User: The target is Rubredoxin-like domain-containing protein, from bacteria.

Target sequence: MNVYRCRICGDPYLGSDRPSHCPFCGAHAEHIVPAADYRPVPVGDLSKKSRENIERALELEVSNSTFYRGAAQVADNEEGQALFSALARIEAEHASVLCKILGISKPEELFEPGECSPSHKENLAESHKREGRAVQLYTRFLEETTEERVKQVLSAFIEIESDHLGMSE

Starting binder sequence: QVAAALEALFADAGVELPYRDMWEKLNEDQQAKAFMVIVDALHFGEIDQVQEKALMASLDPEQREAVKKFLKELLKAVKEQRRQR

The two are predicted to dock like this:
Amino acid sequence: MNVYRCRICGDPYLGSDRPSHCPFCGAHAEHIVPAADYRPVPVGDLSKKSRENIERALELEVSNSTFYRGAAQVADNEEGQALFSALARIEAEHASVLCKILGISKPEELFEPGECSPSHKENLAESHKREGRAVQLYTRFLEETTEERVKQVLSAFIEIESDHLGMSE
Amino acid sequence: QVAAALEALFADAGVELPYRDMWEKLNEDQQAKAFMVIVDALHFGEIDQVQEKALMASLDPEQREAVKKFLKELLKAVKEQRRQR
Repeated sequence: MNVYRCRICGDPYLGSDRPSHCPFCGAHAEHIVPAADYRPVPVGDLSKKSRENIERALELEVSNSTFYRGAAQVADNEEGQALFSALARIEAEHASVLCKILGISKPEELFEPGECSPSHKENLAESHKREGRAVQLYTRFLEETTEERVKQVLSAFIEIESDHLGMSE
Repeated sequence: QVAAALEALFADAGVELPYRDMWEKLNEDQQAKAFMVIVDALHFGEIDQVQEKALMASLDPEQREAVKKFLKELLKAVKEQRRQR
């Protein structure tokens, strides 16, 4: 048994082998290292632009997490319930990462079910739109970023949200 | 290395829970499953049903009782910490 750590969310994973994806935030395997090799990248002082962008990213992640939590409650089959529950957890972990960058506590509403459609089919379509918007927004924020930690996180989130888009196609 | 990771995780979350009696009852595979549930609970404030089912299915009655007691206290402590923040 080995202890691994994710460079993106910082969470430890205990297992025989390095996972292909972080089971908490969804980050790809290149971000998952043996715990002894884990070296957190400090945030430092955020530029005004990066702070604004990360605040917008946090709003998006909270909105998506609460949407997915609500969508899981209205899903009409076990596969849909499992999908939306997993996405809610991943987006909440992303919100936690962004909160750490901002130096703030997680908002309490993060763990509440949010507004969604009573139709599972409509929520699947909405999921696709939300994930596409996340990719677009984070790609722009990445271009505007000067901080190494913010670049690292946004790059990883783009990969993760792109995986989610593939799931809804 | 595992115990140090677990203690660091609790310290980071601001949670103080006796875990060792429960932890020492588990073999490595059971510890890996429990570890995943603990990390998830600390971040979500709830326990993932799929992970919990896999964990509980792997436990004998004595282990299950110890894990259930620990998880109940974990969720209580997490809820209390969130309320103070």

Advisor: All structures and effects on binding described here are computed predictions, not laboratory measurements.

User: The first step introduces p.Glu28Asp in the binder's helix 3, where Glu28 rests against target Met1. What happens to binding?

Advisor: Predicted binding stays about level, so the starting design remains the reference. Asp28 still reaches Met1, which suggests that a shorter acidic side chain serves equally well.

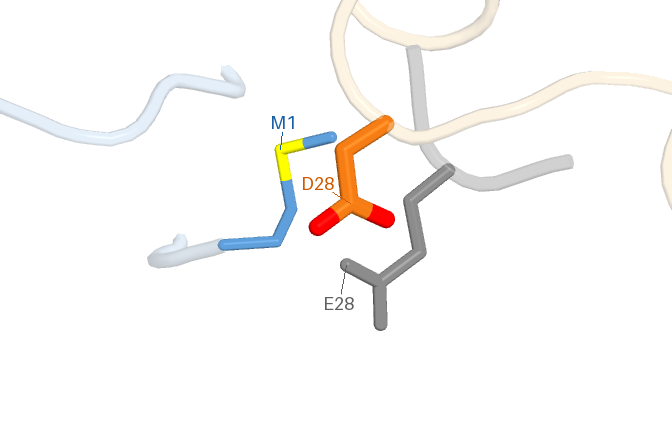
The binder's p.Glu28Asp beside target Met1, with the old side chain gray, the new one orange and target residues blue. Each close-up shows one of several predicted models, with close polar atoms joined by dashes; the text goes by what most predictions agree on, which may be fewer bonds.

User: Binder Asp40, also in helix 3, forms a salt bridge with target Arg89. Verdict on p.Asp40Thr?

Advisor: Detrimental in the prediction, and it is dropped. The model cannot place this binder reliably, so there are no new contacts to read. Neutral threonine cannot form the salt bridge, which this design may depend on.

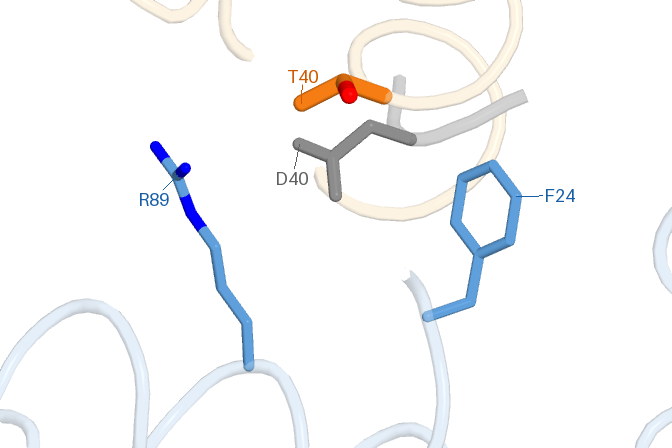
Binder substitution p.Asp40Thr with target Phe24 and Arg89.

User: In helix 3, Glu28 touches target Met1, Gln31 grazes target Leu14, and Phe35 lies against target Pro12, Tyr13 and Leu14. Rate p.Glu28His, p.Gln31Met and p.Phe35Met together as positive, negative or null for affinity.

Advisor: Negative, by the prediction, so the reference stands. The binder's position on the target becomes uncertain. Trading a flat aromatic ring for flexible methionine could loosen the fit, but the blame cannot be assigned to any one substitution.

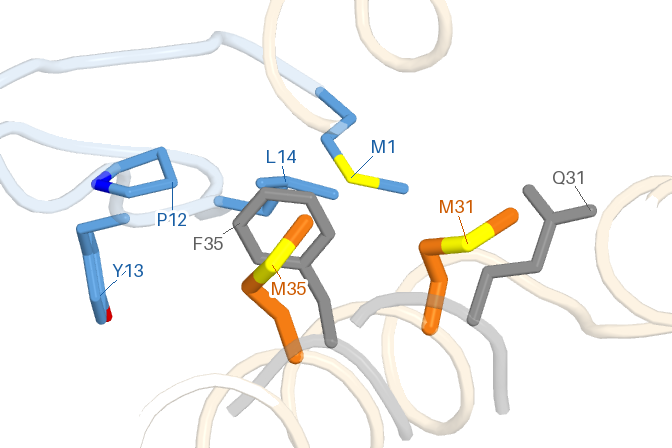
Binder substitutions p.Phe35Met and p.Gln31Met with target Met1, Pro12, Tyr13 and Leu14.

User: Along that helix, Ala32 skims target Met1 and Leu14, Phe35 covers target Pro12 through Leu14, and Val39 meets target Asp11, Pro12 and Phe24. Do p.Ala32Phe, p.Phe35Val and p.Val39Ile leave binding intact?

Advisor: No, they are predicted to impair it severely, and none is kept. No trustworthy bound arrangement emerges. Added bulk at 32 and 39 might crowd the target while valine leaves a gap at 35, though these effects cannot be separated.

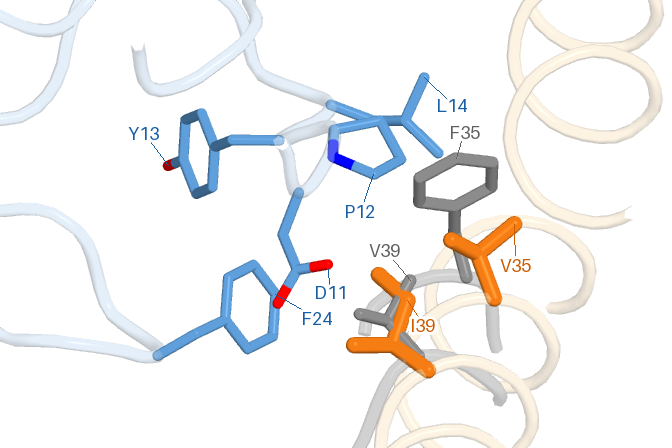
Binder substitutions p.Val39Ile and p.Phe35Val with target Asp11, Pro12, Tyr13, Leu14 and Phe24.

User: Next come p.Ala5Val and p.Phe35Trp. Ala5, in helix 1, touches target Val3, and Phe35 sits on target Pro12, Tyr13 and Leu14. What happens to binding?

Advisor: Predicted binding increases, and this design becomes the reference. Val5 reaches both Val3 and Pro12 on the target. Trp35 contacts Val3, Pro12 and Leu14, no longer Tyr13, and hydrogen-bonds to the Pro12 backbone. Larger side chains probably cover this nonpolar strand surface better, and tryptophan has a ring NH that phenylalanine lacks. The credit belongs to the pair.

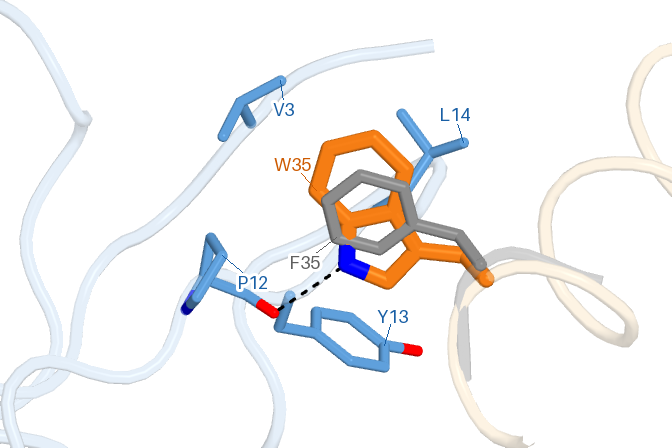
Binder substitution p.Phe35Trp with target Val3, Pro12, Tyr13 and Leu14.

User: Met36, in helix 3, nestles against target Tyr13, Pro23 and Phe24. Verdict on p.Met36Asn?

Advisor: Detrimental, according to the model, so Met36 stays. Asn36 keeps Tyr13 but loses Pro23 and Phe24. A short polar amide seems a poor replacement for a long nonpolar chain that can mold itself to these rings.

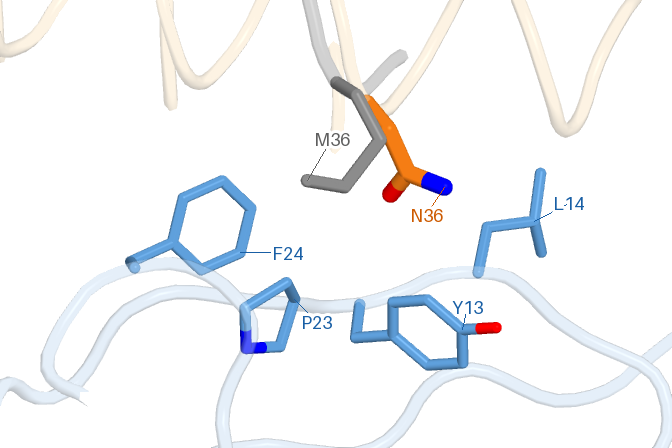
Binder substitution p.Met36Asn with target Tyr13, Leu14, Pro23 and Phe24.

User: Ala8, in helix 1, has no lasting contact with the target. How does p.Ala8Glu rate for affinity?

Advisor: Positive, as predicted, and it joins the reference. Glu8 forms a salt bridge with target Arg5, and binder Trp35 picks up target Tyr13. Glutamate probably helps by bringing a negative charge to an arginine that alanine cannot reach.

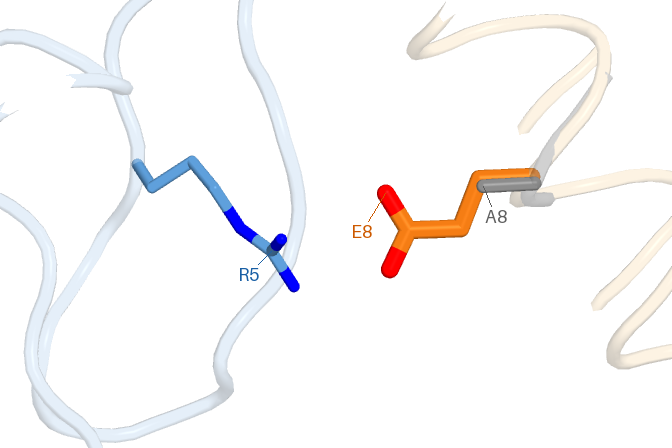
Binder substitution p.Ala8Glu with target Arg5.

User: With Glu8 in place, Met36 still touches target Tyr13, Pro23 and Phe24. Does p.Met36Asn leave binding intact here?

Advisor: No, it impairs predicted binding and is set aside. Asn36 only brushes Tyr13 and Phe24. The new salt bridge apparently does not make this nonpolar contact dispensable.

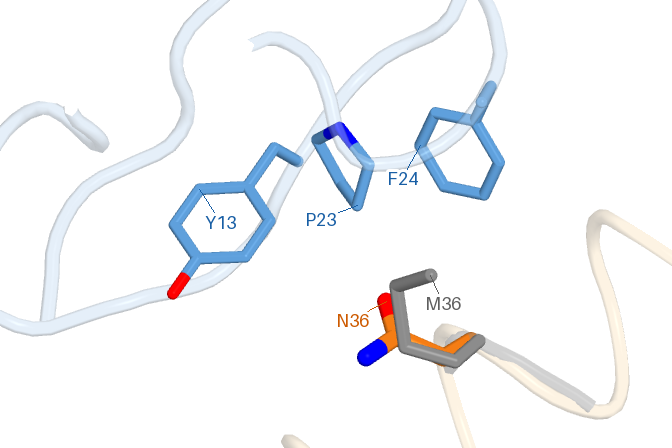
Binder substitution p.Met36Asn with target Tyr13, Pro23 and Phe24.

User: Binder Asp12, in helix 1, stays clear of the target, while Val39 leans on target Phe24. What happens to binding with p.Asp12Glu and p.Val39Thr?

Advisor: It is expected to decrease, so the reference holds. Glu12 makes only glancing contact with target Arg5, and Thr39 still meets Phe24. The contacts offer little explanation. A hydroxyl in a nonpolar spot may be costly, but neither substitution is tested alone.

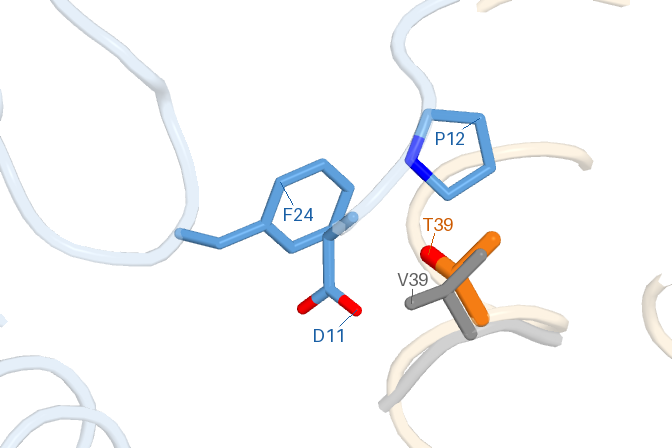
Binder substitution p.Val39Thr with target Asp11, Pro12 and Phe24.

User: His43, in helix 3, touches and hydrogen-bonds to target Asp11, and has a backbone hydrogen bond with target Lys106. Verdict on p.His43Lys?

Advisor: Beneficial in the model, giving a new reference. Lys43 forms salt bridges with target Asp11 and Glu93, lies along Glu93, and keeps the bond with Lys106. A long, positively charged side chain likely suits these acids better than mostly neutral histidine, enough to outweigh the like charge of target Lys100 nearby.

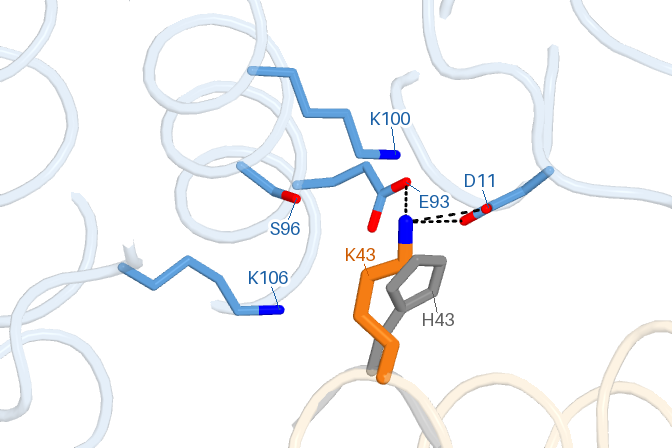
Binder substitution p.His43Lys with target Asp11, Glu93, Ser96, Lys100 and Lys106.

User: In the design carrying Lys43, Met36 lies against target Tyr13, Pro23 and Phe24. Is p.Met36Asn positive, negative or null for affinity?

Advisor: Strongly negative in the prediction, and it is discarded. Asn36 hardly reaches Tyr13 and Phe24. Binder Val39 gains contact with target Pro12, and Lys43 settles against target Asp11, but neither appears to make up for the methionine.

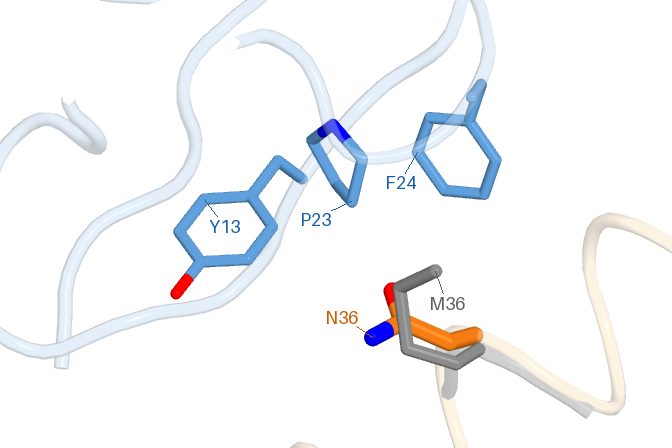
Binder substitution p.Met36Asn with target Tyr13, Pro23 and Phe24.

User: Asp40 is still paired with target Arg89. Does p.Asp40Thr leave binding intact in the current reference?

Advisor: Yes, and it improves predicted binding, so Thr40 is carried forward. Thr40 rests against Arg89, as do binder Phe44 and Glu46 now, and Glu46 forms a salt bridge with it. Phe44 gives up target Phe111.

The same substitution hurts the starting design, which lacks Val5, Glu8, Trp35 and Lys43. Perhaps those residues hold the binder in place well enough for its contacts to reorganize around the arginine, with Glu46 taking over the charge pairing.

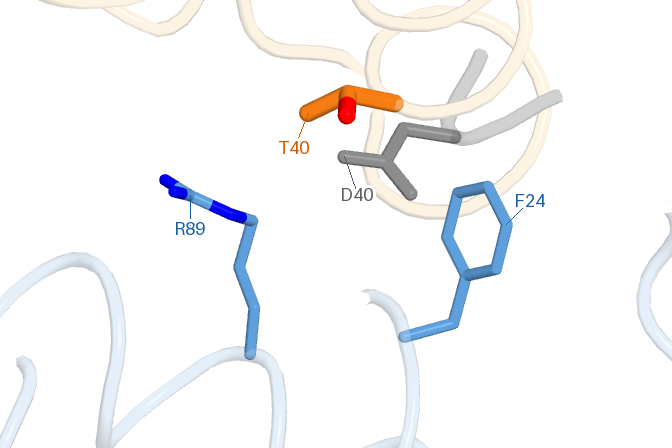
Binder substitution p.Asp40Thr with target Phe24 and Arg89.

User: Lys25, in helix 2, makes no persistent contact with the target. What happens to binding with p.Lys25Gln?

Advisor: Predicted binding stays roughly the same, and the reference keeps Lys25. Gln25 is also out of contact, so the charge here probably matters little to the interface.

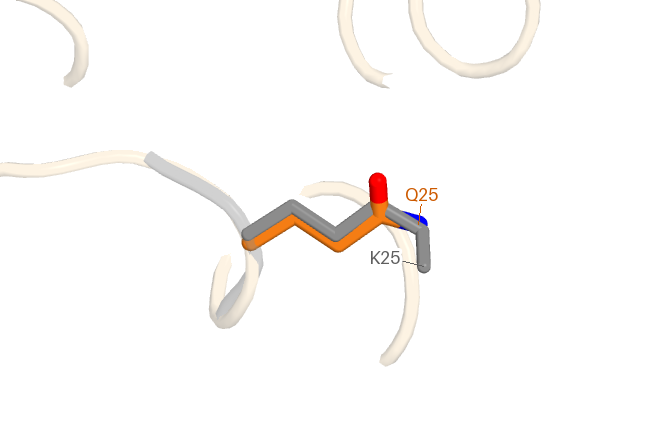
Binder substitution p.Lys25Gln, with no target residue near enough to draw.

User: With Thr40 present, Met36 retains its contacts with target Tyr13, Pro23 and Phe24. Verdict on p.Met36Asn?

Advisor: Detrimental, the prediction says, and Met36 remains. Asn36 just skims Tyr13 and Phe24. The penalty recurs in each background, which points to a local need for nonpolar reach.

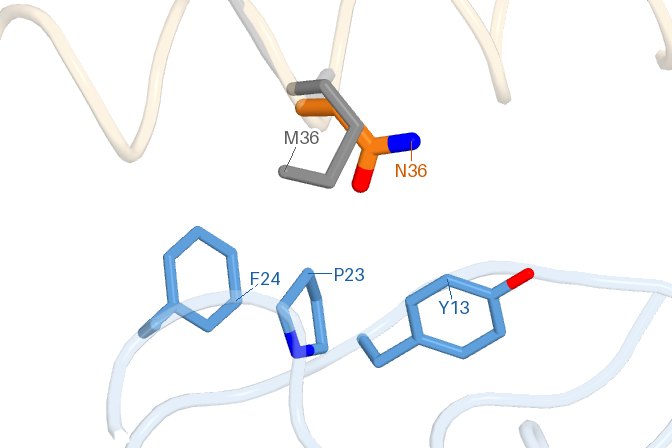
Binder substitution p.Met36Asn with target Tyr13, Pro23 and Phe24.

User: Gln49, in helix 4, does not engage the target. How does p.Gln49Lys rate for affinity?

Advisor: About null in the model, leaving the reference unchanged. Lys49 finds no regular partner either, presumably because it lies too far from the target.

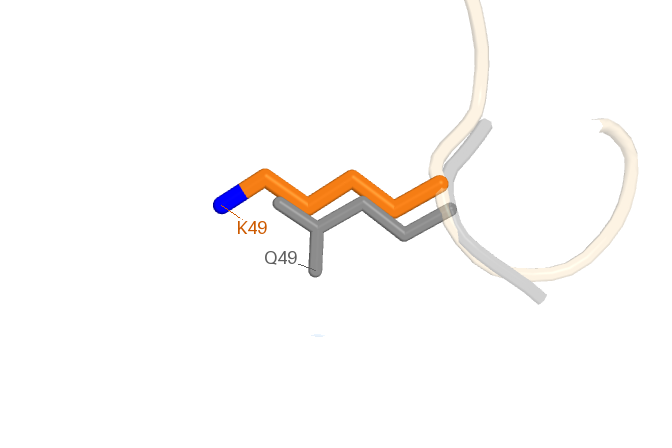
Binder substitution p.Gln49Lys, with no target residue near enough to draw.

User: In the reference, Glu8 now only grazes target Arg5. Glu46, in a loop, touches target Arg89 and forms a salt bridge with it, and Arg85, at the binder's tail, brushes target Glu108. Do p.Glu8Asn, p.Glu46Met and p.Arg85Ile leave binding intact?

Advisor: No, they are expected to weaken it and are not adopted. Asn8 and Ile85 are out of contact, and Met46 only flanks target Arg69. Binder Phe44 leaves Arg89 for target Ser96 and Lys106, while Trp35 loses target Tyr13. Each substitution removes a charge near an opposite one. The lost bridge to Arg89 is a plausible cause, but it is not isolated.

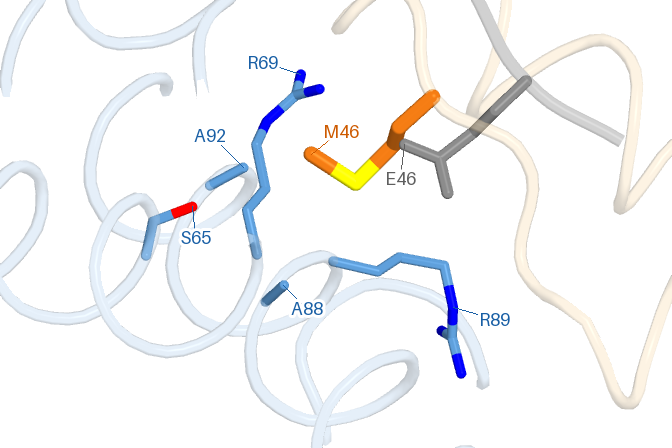
Binder substitution p.Glu46Met with target Ser65, Arg69, Ala88, Arg89 and Ala92.

User: Leu9, in helix 1, touches target Pro12. Asp29, in helix 3, lightly meets target Met1, and Gln84, in helix 5, is away from the target. What happens to binding with p.Leu9Gln, p.Asp29Glu and p.Gln84Ser?

Advisor: Predicted binding increases, and all three enter the reference. Gln9 keeps Pro12, Glu29 remains marginal at Met1, and Ser84 stays out of contact. Binder Ala32 comes to rest on Met1, while Lys43 loses its salt bridge with target Glu93. These shifts do not clearly explain the gain or show which substitution is responsible.

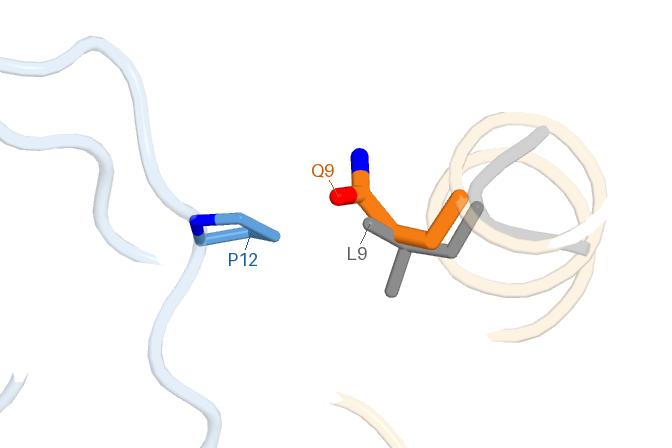
Binder substitution p.Leu9Gln with target Pro12.

User: Which design is best overall?

Advisor: The one from that last step, which is predicted to bind far better than the start and has a confidently modelled interface. It carries p.Ala5Val, p.Ala8Glu, p.Leu9Gln, p.Asp29Glu, p.Phe35Trp, p.Asp40Thr, p.His43Lys and p.Gln84Ser.

Final binder sequence: QVAAVLEEQFADAGVELPYRDMWEKLNEEQQAKAWMVIVTALKFGEIDQVQEKALMASLDPEQREAVKKFLKELLKAVKEQRRSR

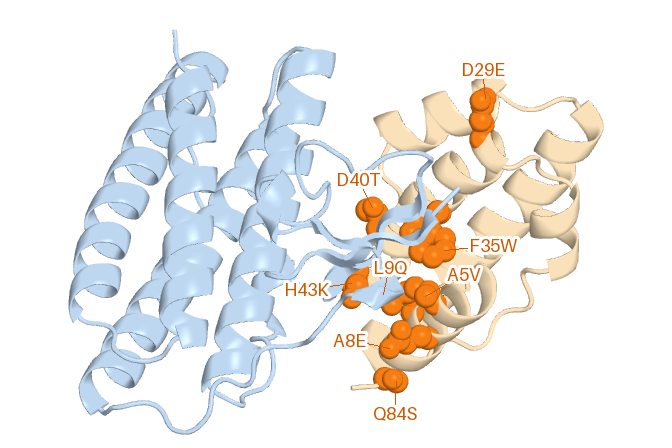
The whole final complex, with the target pale blue, the binder pale orange and side chains that differ from the start as orange spheres.

User: What does this target want from a binder?

Advisor: The predictions favor nonpolar coverage of target Val3, Pro12, Tyr13 and Leu14. A large aromatic at binder position 35 is central, with Trp35 also hydrogen-bonding to the Pro12 backbone. Binder Val2, Val5, Gln9 and Trp23 share that surface, and Glu28 and Ala32 cover target Met1. Next door, target Tyr13, Pro23 and Phe24 suit a long nonpolar side chain like Met36, with Val39 also against Phe24.

Around this core, the predictions favor complementary charges: Glu8 for target Arg5, Lys43 for target Asp11, and Glu46 and Asp48 for target Arg89. Binder Thr40 and Phe44 also flank that arginine, with Phe44 extending to target Ala92 and Glu93, while binder Arg82 rests on target Phe111. Threonine at 40 is favored only once the interface has been built up elsewhere.

The clearest thing to avoid is asparagine at 36. Smaller nonaromatic residues at 35, threonine at 39 and removal of the acids at 8 and 46 also accompany weaker predicted binding, though only in combination with other substitutions. The changes tried at 25 and 49, away from the target, make little predicted difference.